# Mutating a helical minibinder against staphylococcal complement inhibitor

Target, staphylococcal complement inhibitor from Staphylococcus aureus: MHHHHHHSTSLPTSNEYQNEKLANELKSLLDELNVNELATGSLNTYYKRTIKISGQKAMYALKSKDFKKMSEAKYQLQKIYNEIDEALKSKY

Starting binder, 94 residues: MLTKEERRALRKEWRARYEARHPEEYAEIRRIRREIWRLAEEFAKDPNHSEEEEEEFYEDTSPLTDQIDELEKKIYDSDGPEKLRLYERALELV

This is the structural model for those sequences.
């Protein structure tokens, strides 16, 4: 009876945790794609334009904190990242 | 052969060293990226944008990303071969 807790600040729900996790992963991937320009060489024009378009969408998705938009943006950036990594691996 | 995670870490490290060779241009790129982030945050305050409004936002911010592209092209034209050489040396050292 003597301890009566009053929640003025709640712990994150599962959905809020998933959104923060996804946002952090997307931000990390976006930063890495900006870094990965380093060694694209002759492939640079295609990947720069694709990263530019997908990067703007990722920036908006991050600020919107919309789970669906962030999920779609992450999928697109991860696919681009994997393509660049495979191209660099086979070239070098 | 490096793992995918090791290649990722190496590229991040060498990018940082390469950016340090072009501090003024990359400072301007970072300034422009901060402006794009600010505009995206302002746009996202209304969660109910139509697809047409989203496309207009991307078109309205395109001049900023074009400035970044021009700066990166200038850096690459002046020093791109050295950037690639630094990355190749890192691959050889591990």
């Amino acid at each position: 009876m003597h301890h009566h807790h009053h929640h003025s600040t709640s712990l994150p729900t599962s959905n809020e945790y998933q959104n923060e996790k996804l946002a952090n992963e997307l931000k990390s991937l976006l930063d890495e794609l900006n870094v990965n320009e380093l060694a694209t060489g002759s492939l640079n024009t295609y990947y720069k334009r694709t990263i530019k378009i997908s990067g703007q969408k990722a920036m908006y998705a991050l600020k919107s904190k919309d789970f669906k938009k962030m999920s779609e943006a992450k999928y697109q950036l991860q696919k681009i990242y994997n393509e660049i990594d495979e191209a660099l691996k086979s070239k070098y | 052969m490096l793992t995918k995670e090791e290649r990722r870490a190496l590229r991040k490290e060498w990018r940082a060293r390469y950016e340090a060779r072009h501090p003024e241009e990359y400072a301007e790129i970072r300034r422009i990226r901060r402006e794009i982030w600010r505009l995206a945050e302002e746009f996202a305050k209304d969660p109910n944008h139509s697809e047409e409004e989203e496309e207009e936002f991307y078109e309205d911010t395109s001049p900023l990303t074009d400035q970044i592209d021009e700066l990166e092209k200038k850096i690459y034209d002046s020093d791109g071969p050295e950037k690639l050489r630094l990355y190749e040396r890192a691959l050889e050292l591990v």

The site was a largely helical surface of the target. Binder helix 1 met target E32, N34, V35 and D85, while helix 2 lay against M59, Y60, L62 and K63. Helix 3 ran past target K48, K52, Q56 and K69, and helix 4 reached L38, A39 and Y92.

All structures and outcomes here came from computation, and none was measured. Each mutant was built on the best design so far, called the baseline, and compared with it.

## E72I

For the E72I mutant, predicted affinity rose sharply over the starting binder. In helix 3, binder E72 had formed a salt bridge with target K48, but it also sat near the like charge of target E37. Isoleucine gave up the bridge and only grazed E37 and L38. Elsewhere, binder R33 gained a salt bridge to E37, and binder Y18 settled against target L38.

Since the new side chain touched so little, the benefit probably came from removing repulsion and letting E37 pair with arginine. E72I entered the baseline.

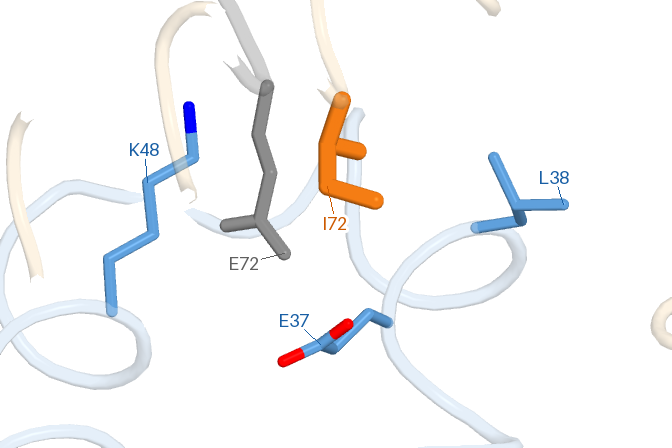
E72I beside target E37, L38 and K48, with the old side chain in gray, the new one in orange and target residues in blue. These views use one predicted model apiece and draw its polar contacts as dashes; the description keeps to bonds found in a majority of the models.

## D69Q and L91Y

Following D69Q and L91Y, the target was predicted to be bound better than by the baseline. Binder D69, in helix 3, had no lasting contact in the baseline, whereas glutamine lay against target K48 and hydrogen-bonded to its backbone. In helix 4, binder L91 had touched target K91. Tyrosine instead rested on target L88 and K89 and hydrogen-bonded to D85.

Both new side chains combined extra reach with a hydrogen-bond donor, so either could have supplied the gain. Both were carried forward.

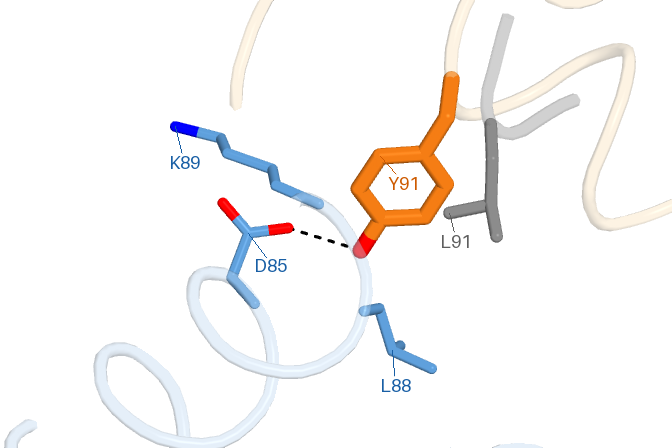
L91Y with target D85, L88 and K89, the old binder laid onto the new pose.

## E54V

E54V, compared with the baseline, produced much looser predicted binding. Binder E54, in helix 3, had leaned on target Y60 and formed a salt bridge with K69. With valine, the complex could not be modelled reliably, so there were no new contacts to read. Valine is short, uncharged and less comfortable in a helix, and losing the ion pair was a plausible cause. E54 stayed.

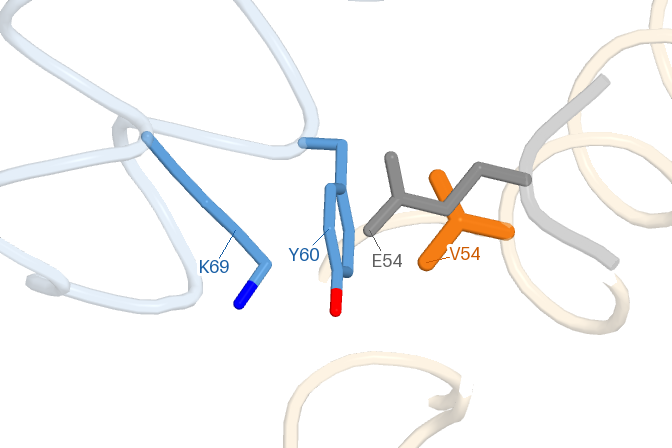
E54V with target Y60 and K69.

## A40R and D66W

With A40R and D66W introduced, predicted affinity fell steeply. Binder A40, in helix 2, had sat against target M59, and binder D66, in helix 3, had formed a salt bridge with target K52. The mutant had no dependable modelled placement on the target.

Arginine may have crowded a space suited to alanine, while tryptophan removed a charge partner for the lysine. Their effects could not be separated, and neither was kept.

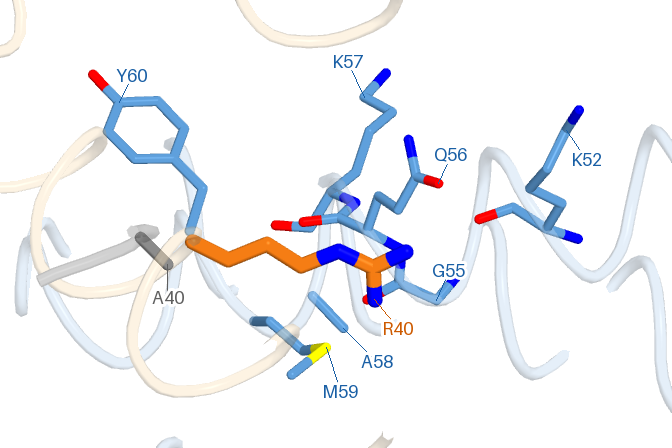
A40R near target Q56, K57, M59 and Y60, the mutant laid onto the earlier design's pose.

## R38K

For the R38K mutant, predicted affinity stayed roughly level. Neither arginine nor lysine at this helix 2 position engaged the target consistently, and the positive charge was conserved. A few contacts came and went elsewhere with no evident net effect. The baseline was unchanged.

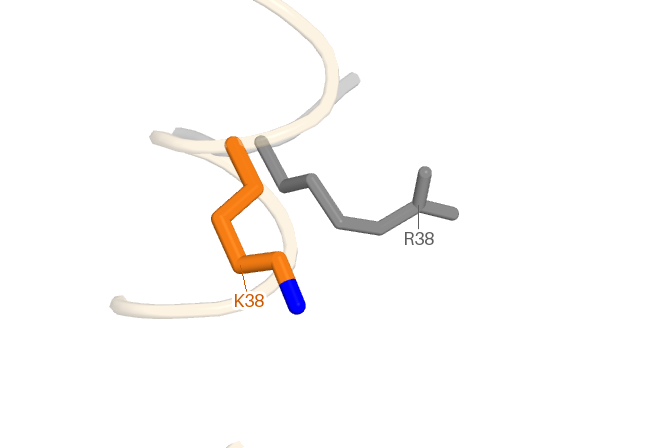
R38K, with no target residue close enough to be drawn.

## K73Q

Following K73Q, the target was expected to be bound about as well as by the baseline. Binder K73, in helix 3, had only brushed target G41. Glutamine lay against G41 and hydrogen-bonded both to its backbone and to target K48.

The added bonds brought no clear benefit, perhaps because polar groups must give up bonds to water to form them. K73Q was not adopted.

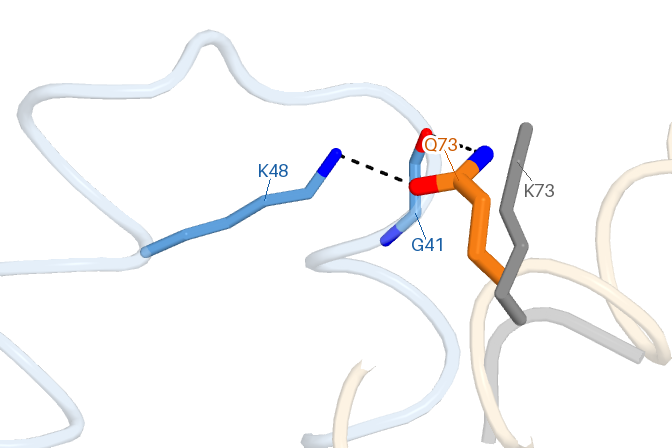
K73Q with target G41 and K48.

## Y18R and E54I

Y18R and E54I together produced looser predicted binding than the baseline. In helix 1, binder Y18 had rested on target L38, and arginine traded that contact for a salt bridge with target E37. Isoleucine at binder position 54 still touched target Y60 but could not pair with K69. The binder also moved on the target.

As with E54V, a branched hydrophobic residue had replaced the glutamate, which again suggested that its charge mattered. The lost tyrosine ring could also have contributed. Both mutations were dropped.

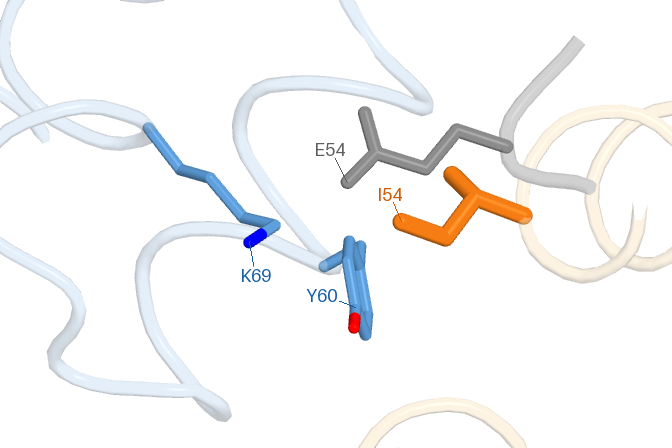
E54I with target Y60 and K69.

## K4M

With K4M introduced, predicted affinity held about steady. Binder K4, near the start of helix 1, had hydrogen-bonded to target N82, while methionine lay against target Y81. A polar contact was apparently exchanged for a nonpolar one of similar worth. K4 was retained.

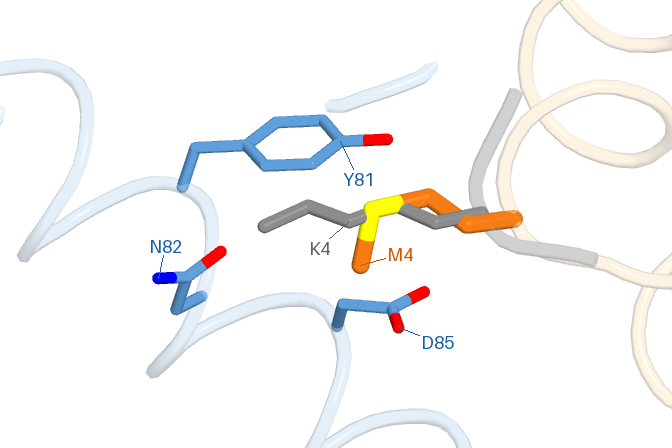
K4M with target Y81, N82 and D85.

## Y18H

For the Y18H mutant, computed affinity stayed close to that of the baseline. Histidine rested on target L38 just as binder Y18 had. A smaller flat ring seemed sufficient here, and the tyrosine hydroxyl appeared dispensable. With no gain, the baseline kept Y18.

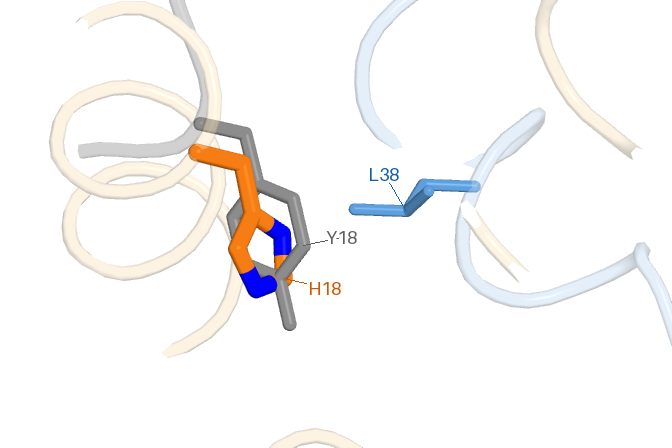
Y18H with target L38.

## R15Y

Following R15Y, the target was predicted to be bound better than by the baseline. Binder R15, in helix 1, had touched target V35. Tyrosine spread across N34, V35 and L38 and hydrogen-bonded to N34. Binder R33 also gained contacts with target L33 and M59.

This patch offered two aliphatic side chains beside an amide. Tyrosine probably suited it because a broad ring can cover nonpolar surface while the hydroxyl serves a polar neighbor. R15Y joined the baseline.

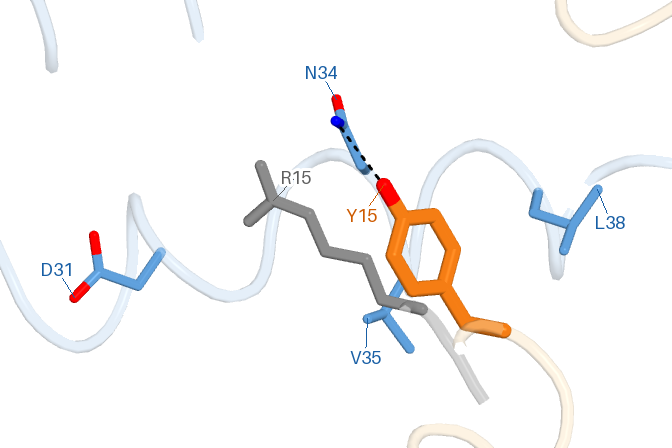
R15Y with target D31, N34, V35 and L38.

## Y76N

Y76N, compared with the baseline, produced roughly equivalent predicted binding. Binder Y76, in helix 3, had covered target L38, G41 and S42, whereas asparagine only skimmed L38 and G41. Meanwhile, binder K83 gained a hydrogen bond to the backbone of target L38, and binder L84 met target Y92. These may have offset the loss, or the ring may have contributed little. Y76 stayed.

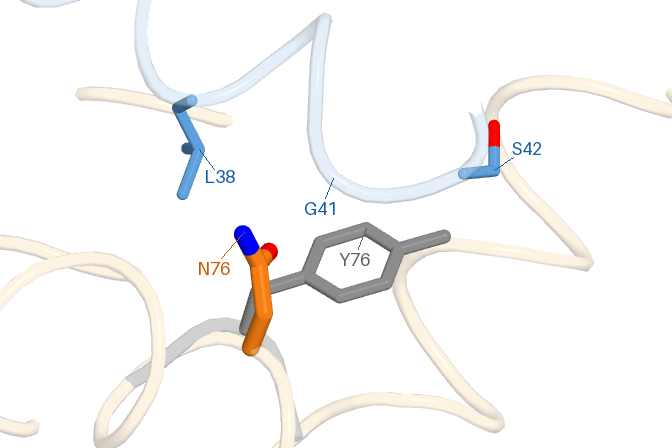
Y76N with target L38, G41 and S42.

## R33L and Y87L

With R33L and Y87L introduced, predicted affinity dropped far below the baseline. Binder R33, in helix 2, had lain along target L33 and M59, hydrogen-bonded to N34 and formed a salt bridge with E37. Leucine touched only target V35. In helix 4, binder Y87 had hydrogen-bonded to the backbone of target A39 and leaned on Y92, and its replacement made no lasting contact.

The binder shifted, and the bond from binder Y15 to target N34 was lost too. Leucine could not reproduce the polar bonds at either position, though the share of each was unknown. Neither mutation was kept.

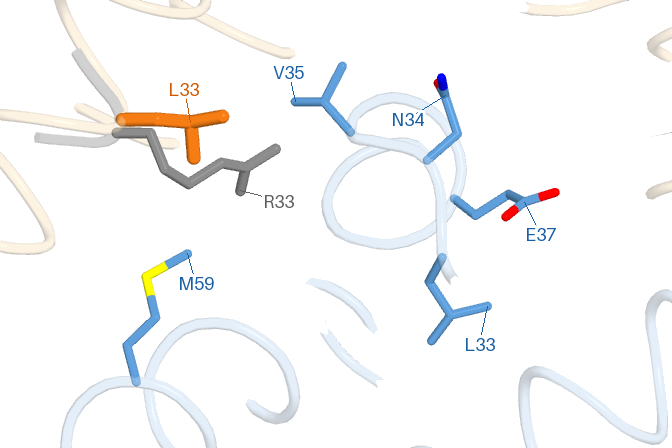
R33L with target L33, N34, V35, E37 and M59.

## K12R

For the K12R mutant, predicted affinity was essentially level. Binder K12, in helix 1, had touched target E32 and V35 and formed a salt bridge with E32. Arginine kept both contacts without the bridge, suggesting that this ion pair added little. The baseline kept K12.

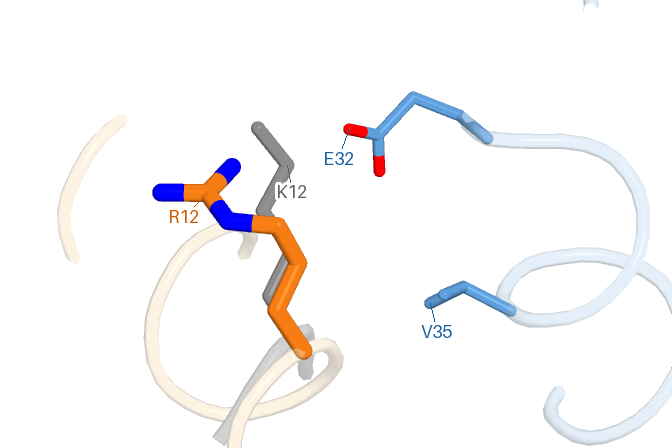
K12R with target E32 and V35.

## Y18L

Following Y18L, the target was expected to be bound worse than by the baseline. Leucine made only glancing contact with target L38, where binder Y18 had rested. Contacts from binder R33 to target M59 and from binder T65 to target Q56 also disappeared.

Histidine had preserved the L38 contact, while leucine and arginine had not. The position therefore seemed to favor a flat ring over hydrophobicity alone. Y18 was retained.

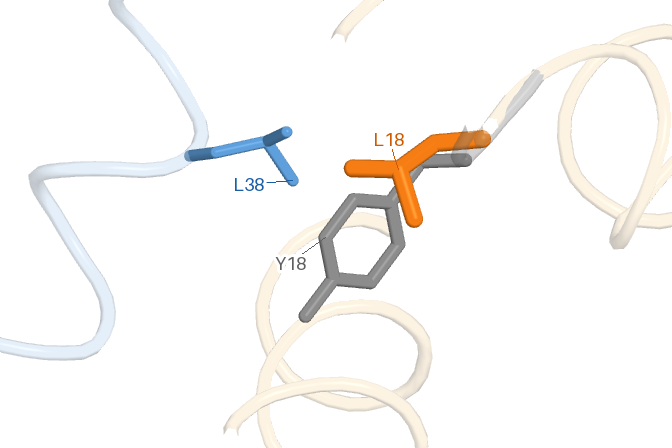
Y18L with target L38.

## R33N and A40L

R33N and A40L, compared with the baseline, produced far looser predicted binding. Asparagine at binder position 33 kept none of the arginine's contacts, including the salt bridge to target E37. Binder A40 had lightly touched target M59, Y60 and K63, and leucine pressed against M59 and Y60. However, its binder neighbors I36 and W37 lost contact with target M59 and L62, respectively.

The larger residue may have wedged helix 2 away, and asparagine was probably too short to stand in for arginine. Neither effect was isolated, and both mutations were dropped.

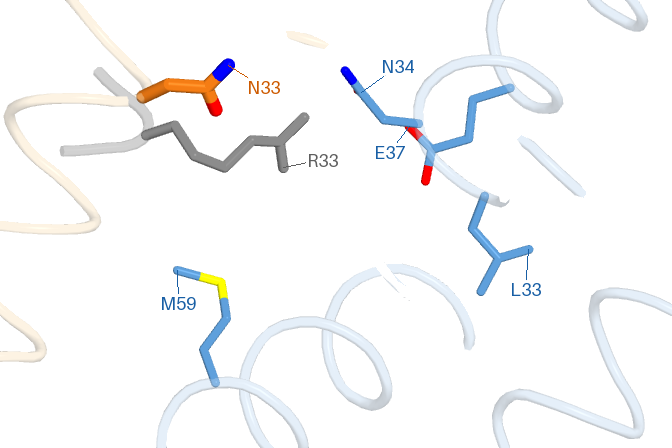
R33N with target L33, N34, E37 and M59.

## W14L and S62Q

With W14L and S62Q introduced, predicted affinity changed little. Binder W14, in helix 1, had touched target L38, and leucine lost that contact. Binder S62, in helix 3, had hydrogen-bonded to target K52, whereas glutamine only brushed K52 and Q56. New hydrogen bonds from binder R11 to target N36 and from binder Y76 to the backbone of target S42 may have compensated. The pair was not adopted.

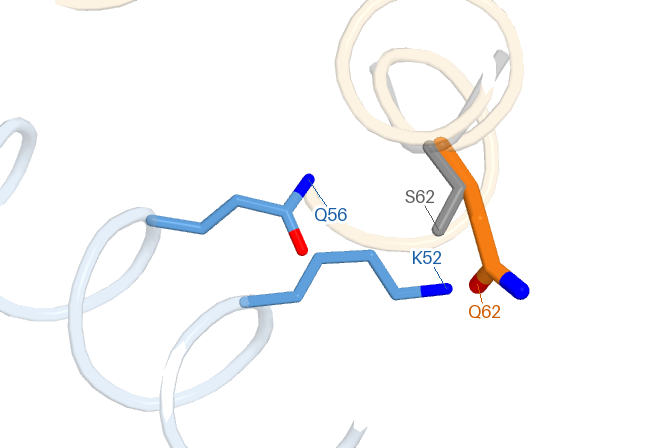
S62Q with target K52 and Q56.

## The best design

The best design was the baseline reached with R15Y, which also carried E72I, D69Q and L91Y. It was predicted to bind far better than the starting binder, with a confidently modelled interface.

Final binder: MLTKEERRALRKEWYARYEARHPEEYAEIRRIRREIWRLAEEFAKDPNHSEEEEEEFYEDTSPLTDQIQELIKKIYDSDGPEKLRLYERAYELV

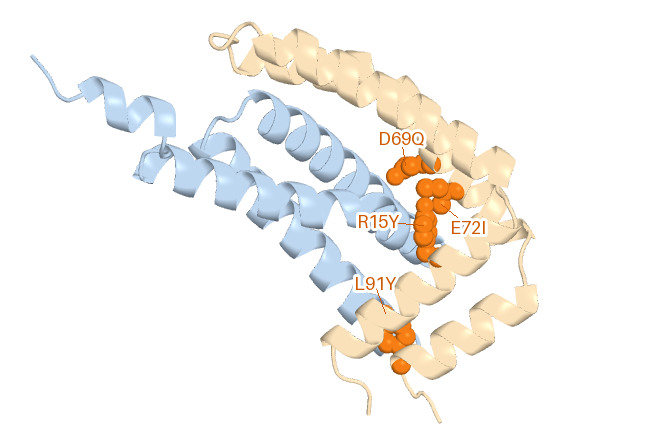
The whole final complex, with the target in pale blue, the binder in pale orange and side chains that differ from the start as orange spheres.

## What the target wants from a binder

Around target N34, V35, E37 and L38, the predictions favored an uncharged binder residue such as isoleucine at 72, tyrosine at 15 and a flat ring at 18. From paired mutations only, they also supported glutamine at 69 for the target K48 backbone, tyrosine at 91 for target D85, arginine at 33 for target E37 and tyrosine at 87 for the target A39 backbone.

Around target M59, Y60 and K69, they favored glutamate at binder position 54 and, less certainly, a small residue at 40. Binder I36, W37, F43, A44 and Y58 supplied much of the packing there but were never varied. Binder positions 4, 12, 14, 38, 62, 73 and 76 tolerated the substitutions tried.

The predictions argued against an acid beside target E37, leucine at binder position 18 and a branched hydrophobic residue in place of binder E54. More tentatively, they disfavored adding bulk at 40, shortening R33 or removing the D66 salt bridge to target K52.